How can a small protein grip a surface where greasy leucines and a tyrosine lie among positively charged arginines and lysines? Burying nonpolar atoms is favorable, but any polar group buried with them needs a partner to replace the water it loses. The surface here belongs to the ATPase component of an ABC-type metal ion transport system from Chroococcales.

Target sequence: MSRKILLQLSNIGLNNPSLKNKLLEKVSFNLVTGERLALIGPSGSGKTTLLRLINRLQEPTTGTIFFCSRPLKKIPITYLRQQIVLVPQETKLLGMNVHEALCYALKIQNISKTEITQRLEEWKSRLFIPDKWLERNELELSLGQRQIIGIARGLIMKPKLLLLDEPTSALDDLKANQITDLLINITQYTQTSIIMVNHNLEIIKGFSKYILKLD

Starting minibinder, 92 residues: MRELSEEEQEERYEKMMKLMRRMRKLHLKDDLSESEIQELRQLLQELSNIYGKEDVGDFDEEELRDFVAYLIYYFLYGDPDKDPDFSIFRSY

In silico complex, binder last:
Amino acid sequence: MSRKILLQLSNIGLNNPSLKNKLLEKVSFNLVTGERLALIGPSGSGKTTLLRLINRLQEPTTGTIFFCSRPLKKIPITYLRQQIVLVPQETKLLGMNVHEALCYALKIQNISKTEITQRLEEWKSRLFIPDKWLERNELELSLGQRQIIGIARGLIMKPKLLLLDEPTSALDDLKANQITDLLINITQYTQTSIIMVNHNLEIIKGFSKYILKLD
Amino acid sequence: MRELSEEEQEERYEKMMKLMRRMRKLHLKDDLSESEIQELRQLLQELSNIYGKEDVGDFDEEELRDFVAYLIYYFLYGDPDKDPDFSIFRSY
């Protein structure tokens, strides 16, 4: 069992220039390989913003983020995009059908056609994605189906860290629990670590004992 | 200063989507002609101008492709309601 620190935030702060206040103040925590973290807090407390900072879509005002013991800003962007993957709350397909959207990032990274096919078949099976969805665009999918596709699109990249922003909010309780159980299984067998934002406290309790609350 | 209305933000998003659609088609091609490389540069410059950031005129084909990949990553795996920070990309 690995106990390596995968992610470390040290005194992370972020100012909101529009409102002249602090969105985040002195956020510090560690996450080890294979660990699950639940991120909670009221609306506007900075949960989505914290995920964006970890994914280096935005820079903190203060503090330092380390990933695999390296400062986040010194990691080559190509490697970072493969290893820290954000699944945003709203899944967009950018005018692609599901098949194209699931495979696009792998194609531009020169992953072989054979391996792309193998990964696609794996995640179709594990997330119960029927073949008939593959040719649909985002307008032909329900909100819950889009959330499942978003999760698949993140996992197919085989990241070390998966960041999930309200990934089950459009799913009924049964499906949400099934997805949560899958995510737990993934952290146990693939050494992927997961940070999940969720408003549903029962999902949070089932997901992890490691909870970070933002105020 | 960017004081865009909801209608202006929607127009910007639709313009971005049109540009991204054509850029993706060029980006997936193994070989680009000189005219296709210039088209890709123009599309990227137009998108960059929407967000008020980088001049891509001196980018070679590899840099153009990397910039497209960054933007695709941002809009698929980020937050499309917030402007991308292009400073993260420049000069790798």
């Amino acid at each position: 069992m690995s106990r390596k620190i995968l992610l470390q935030l040290s005194n992370i702060g972020l100012n909101n220039p529009s409102l002249k206040n602090k969105l985040l103040e002195k956020v510090s925590f560690n996450l080890v390989t294979g660990e699950r973290l639940a991120l909670i807090g009221p609306s506007g407390s900075g949960k989505t913003t914290l995920l964006r900072l970890i994914n280096r879509l935005q820079e903190p005002t203060t503090g330092t983020i380390f990933f695999c013991s390296r400062p986040l800003k010194k990691i080559p962007i190509t490697y970072l995009r493969q290893q820290i993957v954000l699944v945003p709350q709203e899944t967009k397909l950018l005018g692609m059908n599901v098949h194209e959207a699931l495979c696009y990032a792998l194609k531009i990274q020169n992953i072989s056609k054979t391996e792309i096919t193998q990964r696609l078949e794996e995640w179709k099976s594990r997330l119960f994605i029927p073949d008939k969805w593959l040719e649909r665009n985002e307008l032909e999918l329900s909100l819950g189906q889009r959330q499942i596709i978003g999760i698949a699109r993140g996992l197919i990249m085989k990241p070390k860290l998966l960041l999930l922003d309200e990934p089950t909010s459009a799913l009924d309780d049964l499906k949400a629990n099934q997805i949560t159980d899958l995510l737990i299984n993934i952290t146990q067998y693939t050494q992927t670590s997961i940070i999940m934002v969720n408003h549903n406290l029962e999902i949070i309790k089932g997901f992890s004992k490691y909870i970070l609350k933002l105020d | 200063m960017r004081e865009l209305s909801e209608e202006e933000q929607e127009e910007r998003y639709e313009k971005m989507m049109k540009l991204m659609r054509r850029m993706r088609k060029l980006h997936l091609k193994d070989d680009l002609s000189e005219s296709e490389i210039q088209e890709l540069r123009q599309l990227l410059q137009e998108l960059s101008n929407i967000y008020g950031k980088e001049d891509v005129g001196d980018f070679d084909e590899e840099e153009l492709r990397d910039f497209v990949a960054y933007l695709i990553y941002y809009f698929l795996y980020g937050d499309p309601d917030k402007d991308p920070d292009f400073s993260i990309f420049r000069s790798y």

All structures and binding effects here are computed, not measured. Each candidate is compared with the parent, the best design so far. Replaced residues are always the binder's, and their partners are the target's.

The first candidate has proline in place of Tyr13 in helix 1, and valine in place of both Ala69 and Ile72 in helix 3. Tyr13 grazes target Lys92, Ala69 grazes Ile108, and Ile72 rests on Tyr104. Predicted affinity is reduced, and the parent stays. No reliable complex emerges to inspect, though proline may disturb its helix.

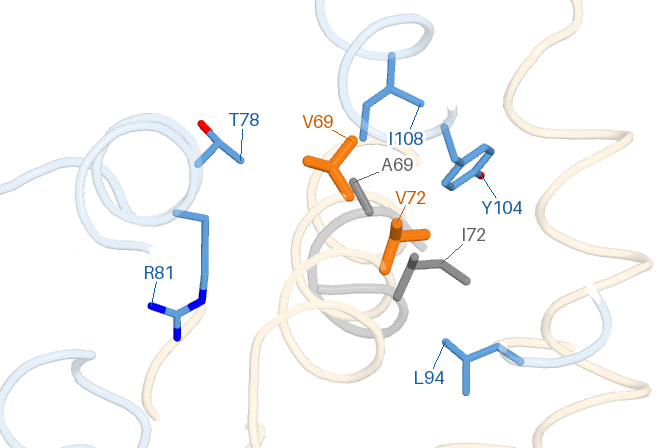
Valine in place of Ile72 and Ala69 near target Tyr104 and Ile108, with old side chains gray, new ones orange and target residues blue. Only one of the repeated predictions is pictured each time, with dashes for its possible hydrogen bonds; a bond that most other predictions lack is treated as absent in the text.

Next come threonine in place of Ile72 and phenylalanine in place of Tyr73, which lie against target Tyr104 and Arg81 respectively. The modelled complex is about as tight, and neither is kept. Both contacts survive, and Phe73 also reaches target Gln82, Ala105, Ile108 and Met157. Touching more residues need not bring a gain.

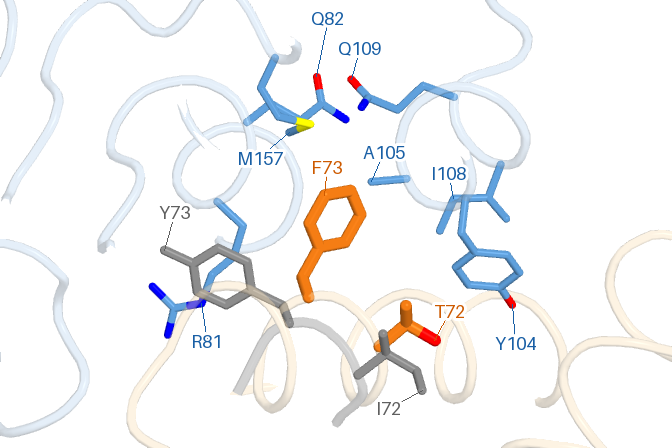
Phenylalanine in place of Tyr73 and threonine in place of Ile72, with target Arg81 and Tyr104.

Now consider leucine in place of Ile72, beside target Tyr104, and glutamate in place of loop residue Asp79, beside Arg52. The binder is predicted to hold about as tightly, so the parent stands. Leu72 still meets target Tyr104, and Glu79 forms a salt bridge with Arg52, perhaps too exposed to water to add much.

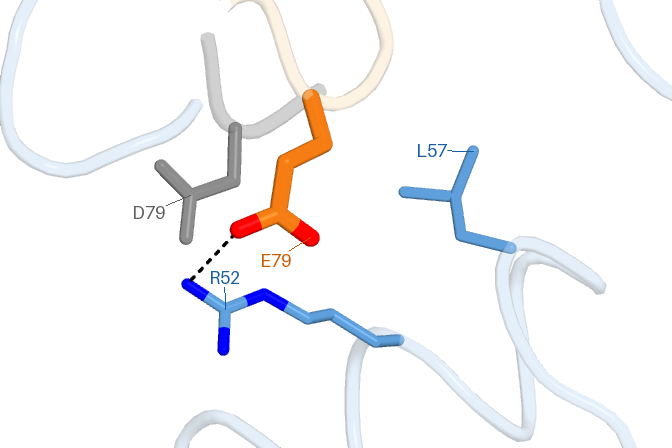
Glutamate in place of Asp79, with target Arg52 and Leu57.

In helix 3, a candidate puts tryptophan in place of Tyr74 and glutamine in place of Leu76. Tyr74 touches target Leu57, while Leu76 nestles among Leu93, Leu94, Met96 and Arg153, its backbone hydrogen-bonded to that arginine. Computed affinity is essentially unchanged, and neither is adopted. Trp74 keeps its partner, but Gln76 keeps only target Leu94. New hydrogen bonds from binder Tyr77 and Gly78 to target Arg153 and Arg52 may compensate.

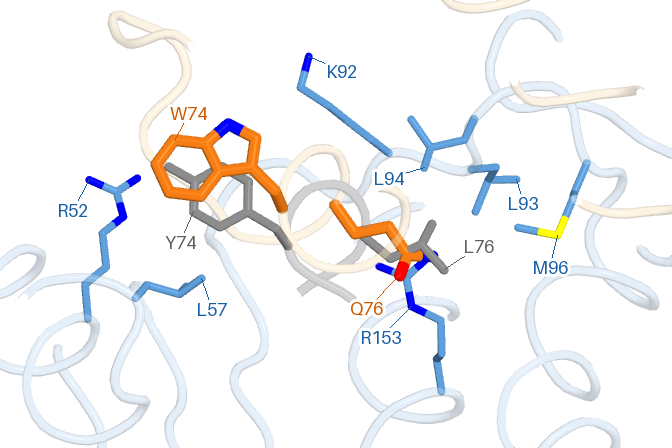
Glutamine in place of Leu76 and tryptophan in place of Tyr74, with target Leu57, Leu94 and Arg153.

Another has glycine in place of that same Leu76, and tryptophan in place of Tyr73, the neighbor of target Arg81. The predicted complex is far weaker, with no dependable arrangement. Glycine could leave a cavity and loosen the helix, or tryptophan could crowd the interface.

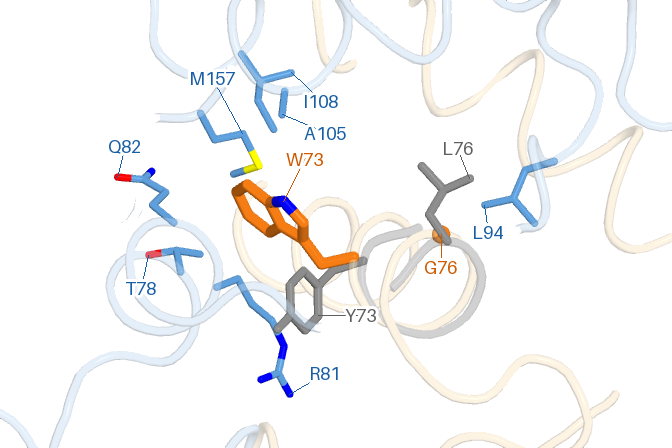
Tryptophan in place of Tyr73 and glycine in place of Leu76, with target Arg81 and Leu94.

Leucine in place of Arg24 comes with lysine in place of Tyr92. From helix 1, Arg24 hydrogen-bonds to the backbone of target Leu94 and lies along Met96 and Tyr104; the terminal Tyr92 touches target Ile77. The binder is expected to bind less tightly. Leu24 preserves the packing but cannot make the hydrogen bond, and Lys92 finds no lasting partner. Either loss could matter.

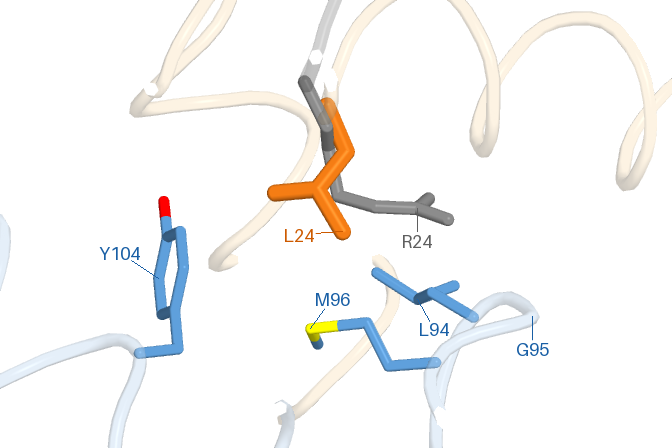
Leucine in place of Arg24, with target Leu94, Met96 and Tyr104.

The next pair is glutamate in place of His27 and aspartate in place of Lys82. His27, in helix 1, hydrogen-bonds to target Tyr104 and touches Ile108; Lys82, in a loop, brushes target Arg52. Predicted affinity falls sharply. With no trustworthy structure, one can only suspect causes such as burying a charge beside nonpolar groups.

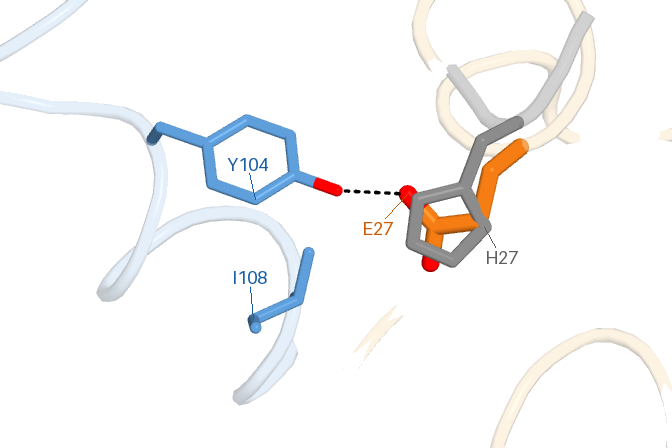
Glutamate in place of His27, with target Tyr104 and Ile108.

Phenylalanine in place of His27 and tyrosine in place of Leu76 revisit the contacts around target Tyr104 and Leu94, joined by aspartate in place of Tyr70, which skims Arg81 from helix 3. The modelled complex is much weaker and its geometry uncertain. Phenylalanine lacks histidine's hydrogen-bonding atoms and tyrosine may be too bulky, but the three effects cannot be separated.

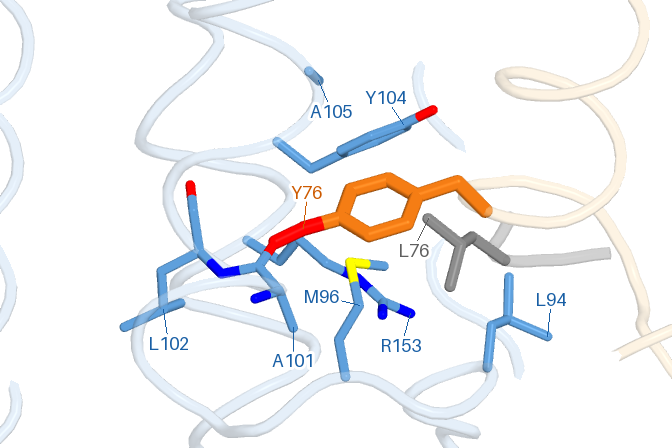
Tyrosine in place of Leu76, with target Met96, Tyr104 and Arg153.

Take valine in place of Met17, which meets target Leu94 from helix 1, and threonine in place of Ala69, which grazes Ile108. The binder is predicted to bind more tightly, and this becomes the parent. Val17 retains its contact, Thr69 reaches target Thr78, and binder Tyr13 and Met16 now engage target Leu94, the tyrosine by a hydrogen bond to its backbone. Helix 1 may be settling more snugly.

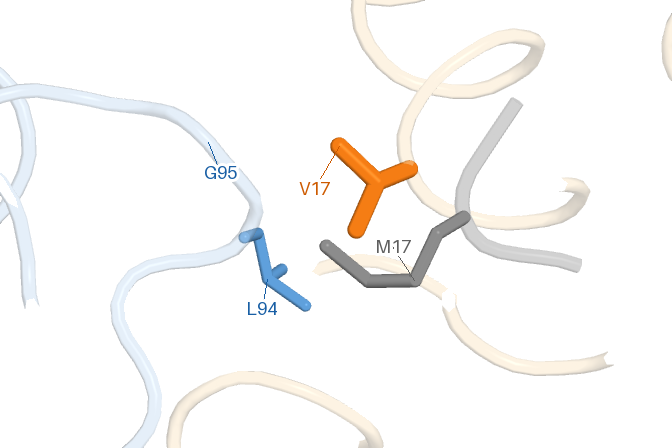
Valine in place of Met17, with target Leu94 and Gly95.

On this parent come phenylalanine in place of Val17, histidine in place of Arg24 and aspartate in place of Leu76, all positions that contact target Leu94. Computed affinity is greatly reduced, and no convincing complex forms. A carboxylate in a greasy pocket is one plausible cause, since it costs more to bury than neutral glutamine.

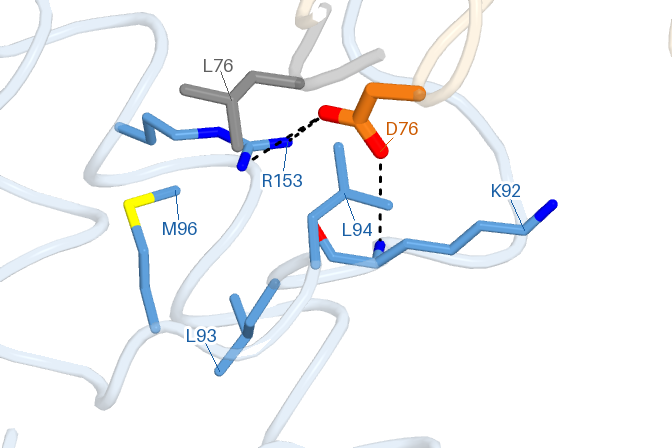
Aspartate in place of Leu76, with target Leu93, Leu94, Met96 and Arg153.

Farther along the chain, a candidate has asparagine in place of Gly78, valine in place of Phe89 and phenylalanine in place of Tyr92. Gly78, in helix 3, lightly touches target Leu57, Leu86 and Pro88; Phe89, in helix 4, brushes target Ile77; Tyr92 covers target Pro76 and Ile77. The predicted complex is weaker. Asn78 hydrogen-bonds to target Arg52 while binder Asp79 loses its salt bridge there, suggesting competition. Val89 has no stable contact and Phe92 loses target Pro76, which may also contribute.

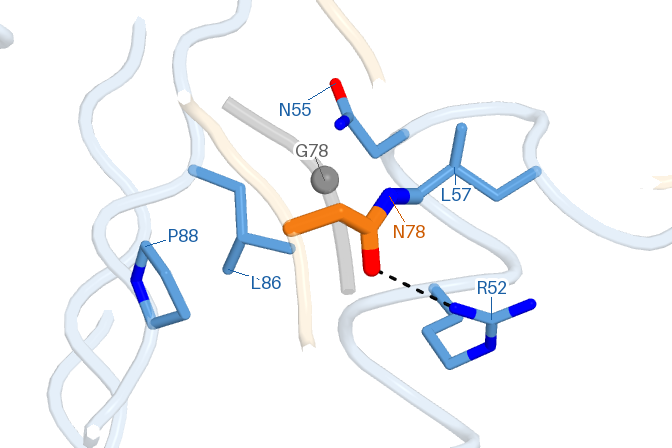
Asparagine in place of Gly78, with target Arg52 and Leu57.

Tryptophan in place of His27 and phenylalanine in place of Tyr74 alter the rings facing target Tyr104 and Leu57. The binder is expected to bind far less tightly. Phe74 keeps its contact, while Trp27 retains target Ile108 but loses Tyr104, and binder Tyr73 loses a hydrogen bond to target Gln109. The missing hydrogen bonds may explain the drop.

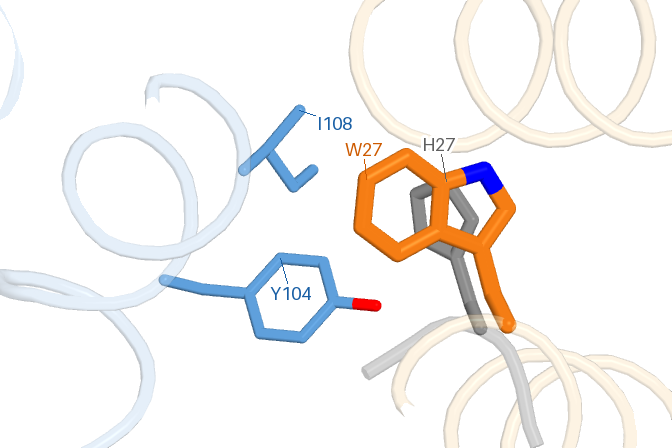
Tryptophan in place of His27, with target Tyr104 and Ile108.

Threonine in place of Val68, a helix 3 residue with no persistent partner, accompanies valine in place of Pro80, a loop residue against target Lys92. Predicted affinity improves, and both pass into the parent. Val80 still touches that lysine and Thr68 remains unengaged, so the contacts do not explain the gain.

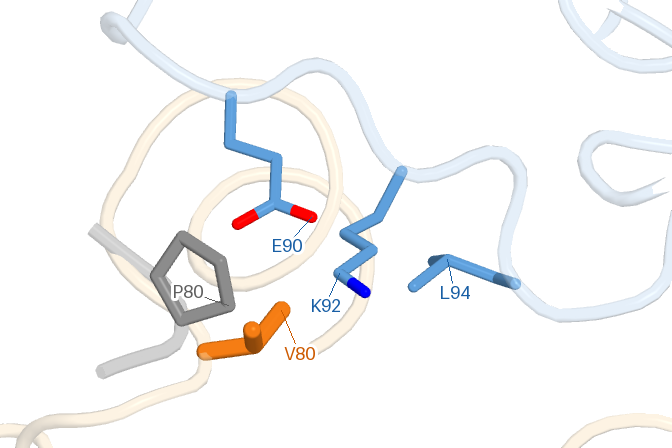
Valine in place of Pro80, with target Glu90, Lys92 and Leu94.

Next are threonine in place of Arg24, leucine in place of Ile72 and histidine in place of Leu76, which between them cover target Leu94, Met96, Tyr104 and Arg153. The computed complex is far weaker. His76 adds hydrogen bonds to target Tyr104 and Arg153, but position 24 and binder Tyr13 both lose theirs to the backbone of target Leu94. The new bonds probably fail to repay the loosening of helix 1.

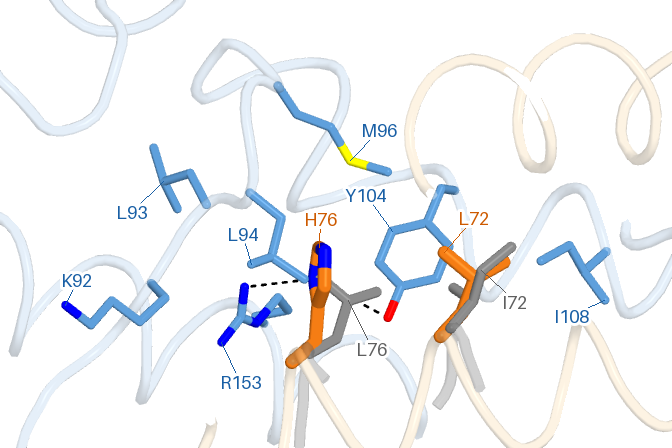
Histidine in place of Leu76 and leucine in place of Ile72, with target Leu94, Tyr104 and Arg153.

Another candidate has glutamine in place of Tyr74, isoleucine in place of Phe75 and arginine in place of Lys82, which touch target Leu57, Leu94 and Arg52 respectively. The binder is predicted to hold more tightly, making this the parent. Gln74 makes only glancing contact, Ile75 keeps its partner, and Arg82 hydrogen-bonds to target Gln58 despite the like charge of nearby Arg52. Binder Met20 and Leu76 gain target Leu94 and Leu93, so better nonpolar fit may contribute alongside the new bond.

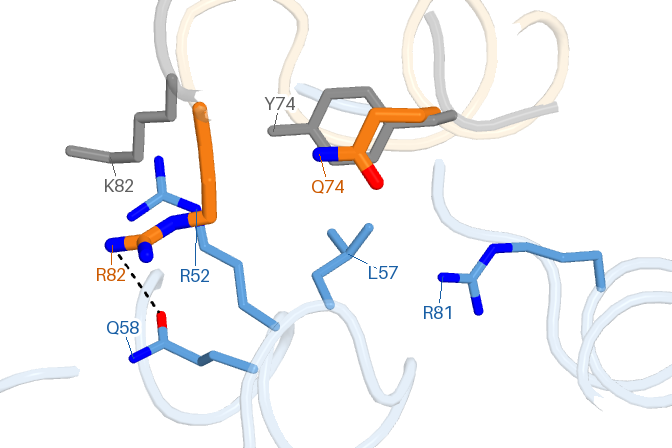
Arginine in place of Lys82 and glutamine in place of Tyr74, with target Arg52, Leu57 and Gln58.

Isoleucine in place of Gln74, which skims target Leu57 and Arg81, is paired with phenylalanine in place of Tyr77. That tyrosine sits among target Val85, Ala105, Arg153 and Met157 and hydrogen-bonds to the arginine's backbone. Modelled affinity drops steeply. Ile74 meets target Leu57, and Phe77 keeps the ring's contacts without the hydrogen bond. The missing hydroxyl is a likely cause, though it is not tested alone.

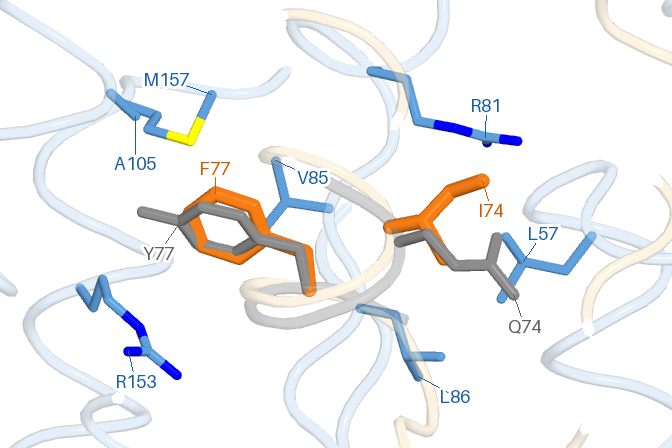
Phenylalanine in place of Tyr77 and isoleucine in place of Gln74, with target Leu57, Val85 and Arg153.

Serine in place of Ile75, against target Leu94, comes with glutamate in place of Asp79, salt-bridged to Arg52. The predicted complex is much weaker. Both contacts persist, but binder Leu76 loses target Leu93. Since glutamate is tolerated in an earlier candidate, suspicion falls on serine, a small, polar cover for a leucine.

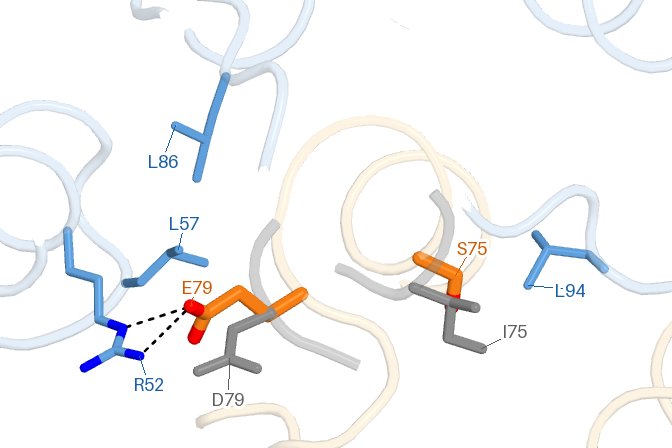
Glutamate in place of Asp79 and serine in place of Ile75, with target Arg52 and Leu94.

The best design carries Val17, Thr68, Thr69, Gln74, Ile75, Val80 and Arg82. It is predicted to bind far better than the starting design, with a confidently modelled interface.

Final sequence: MRELSEEEQEERYEKMVKLMRRMRKLHLKDDLSESEIQELRQLLQELSNIYGKEDVGDFDEEELRDFTTYLIYQILYGDVDRDPDFSIFRSY

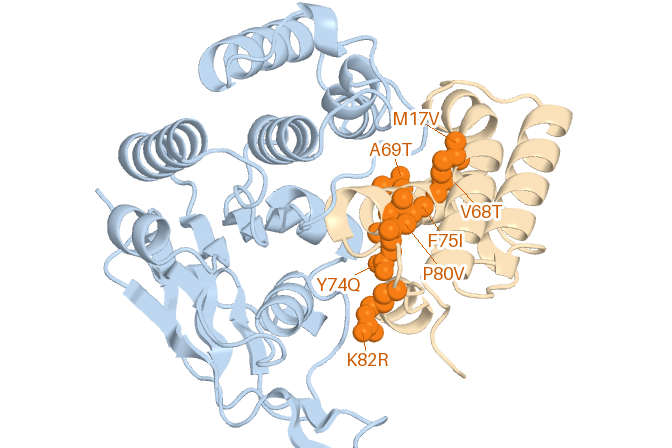
The final complex, with the target pale blue, the binder pale orange and side chains that differ from the start as orange spheres.

The predictions favor nonpolar cover around target Leu94, supplied by binder Val17, Met20, Ile75 and Leu76, with binder Leu28 and Ile72 against target Tyr104. Around this core they favor side chains that both pack and hydrogen-bond: Tyr13 and Arg24 to the backbone of target Leu94, His27 to target Tyr104, and Tyr77 to the backbone of target Arg153. In the binder's loop, an acid at 79 suits target Arg52, and arginine at 82 reaches target Gln58.

Because replacements come in groups, the warnings are inferences. The predictions argue against removing those hydrogen-bonding groups, putting proline in helix 1, serine at 75 or asparagine at 78, and using glycine, aspartate or an aromatic ring at 76. They favor adding contacts only where the existing anchors survive.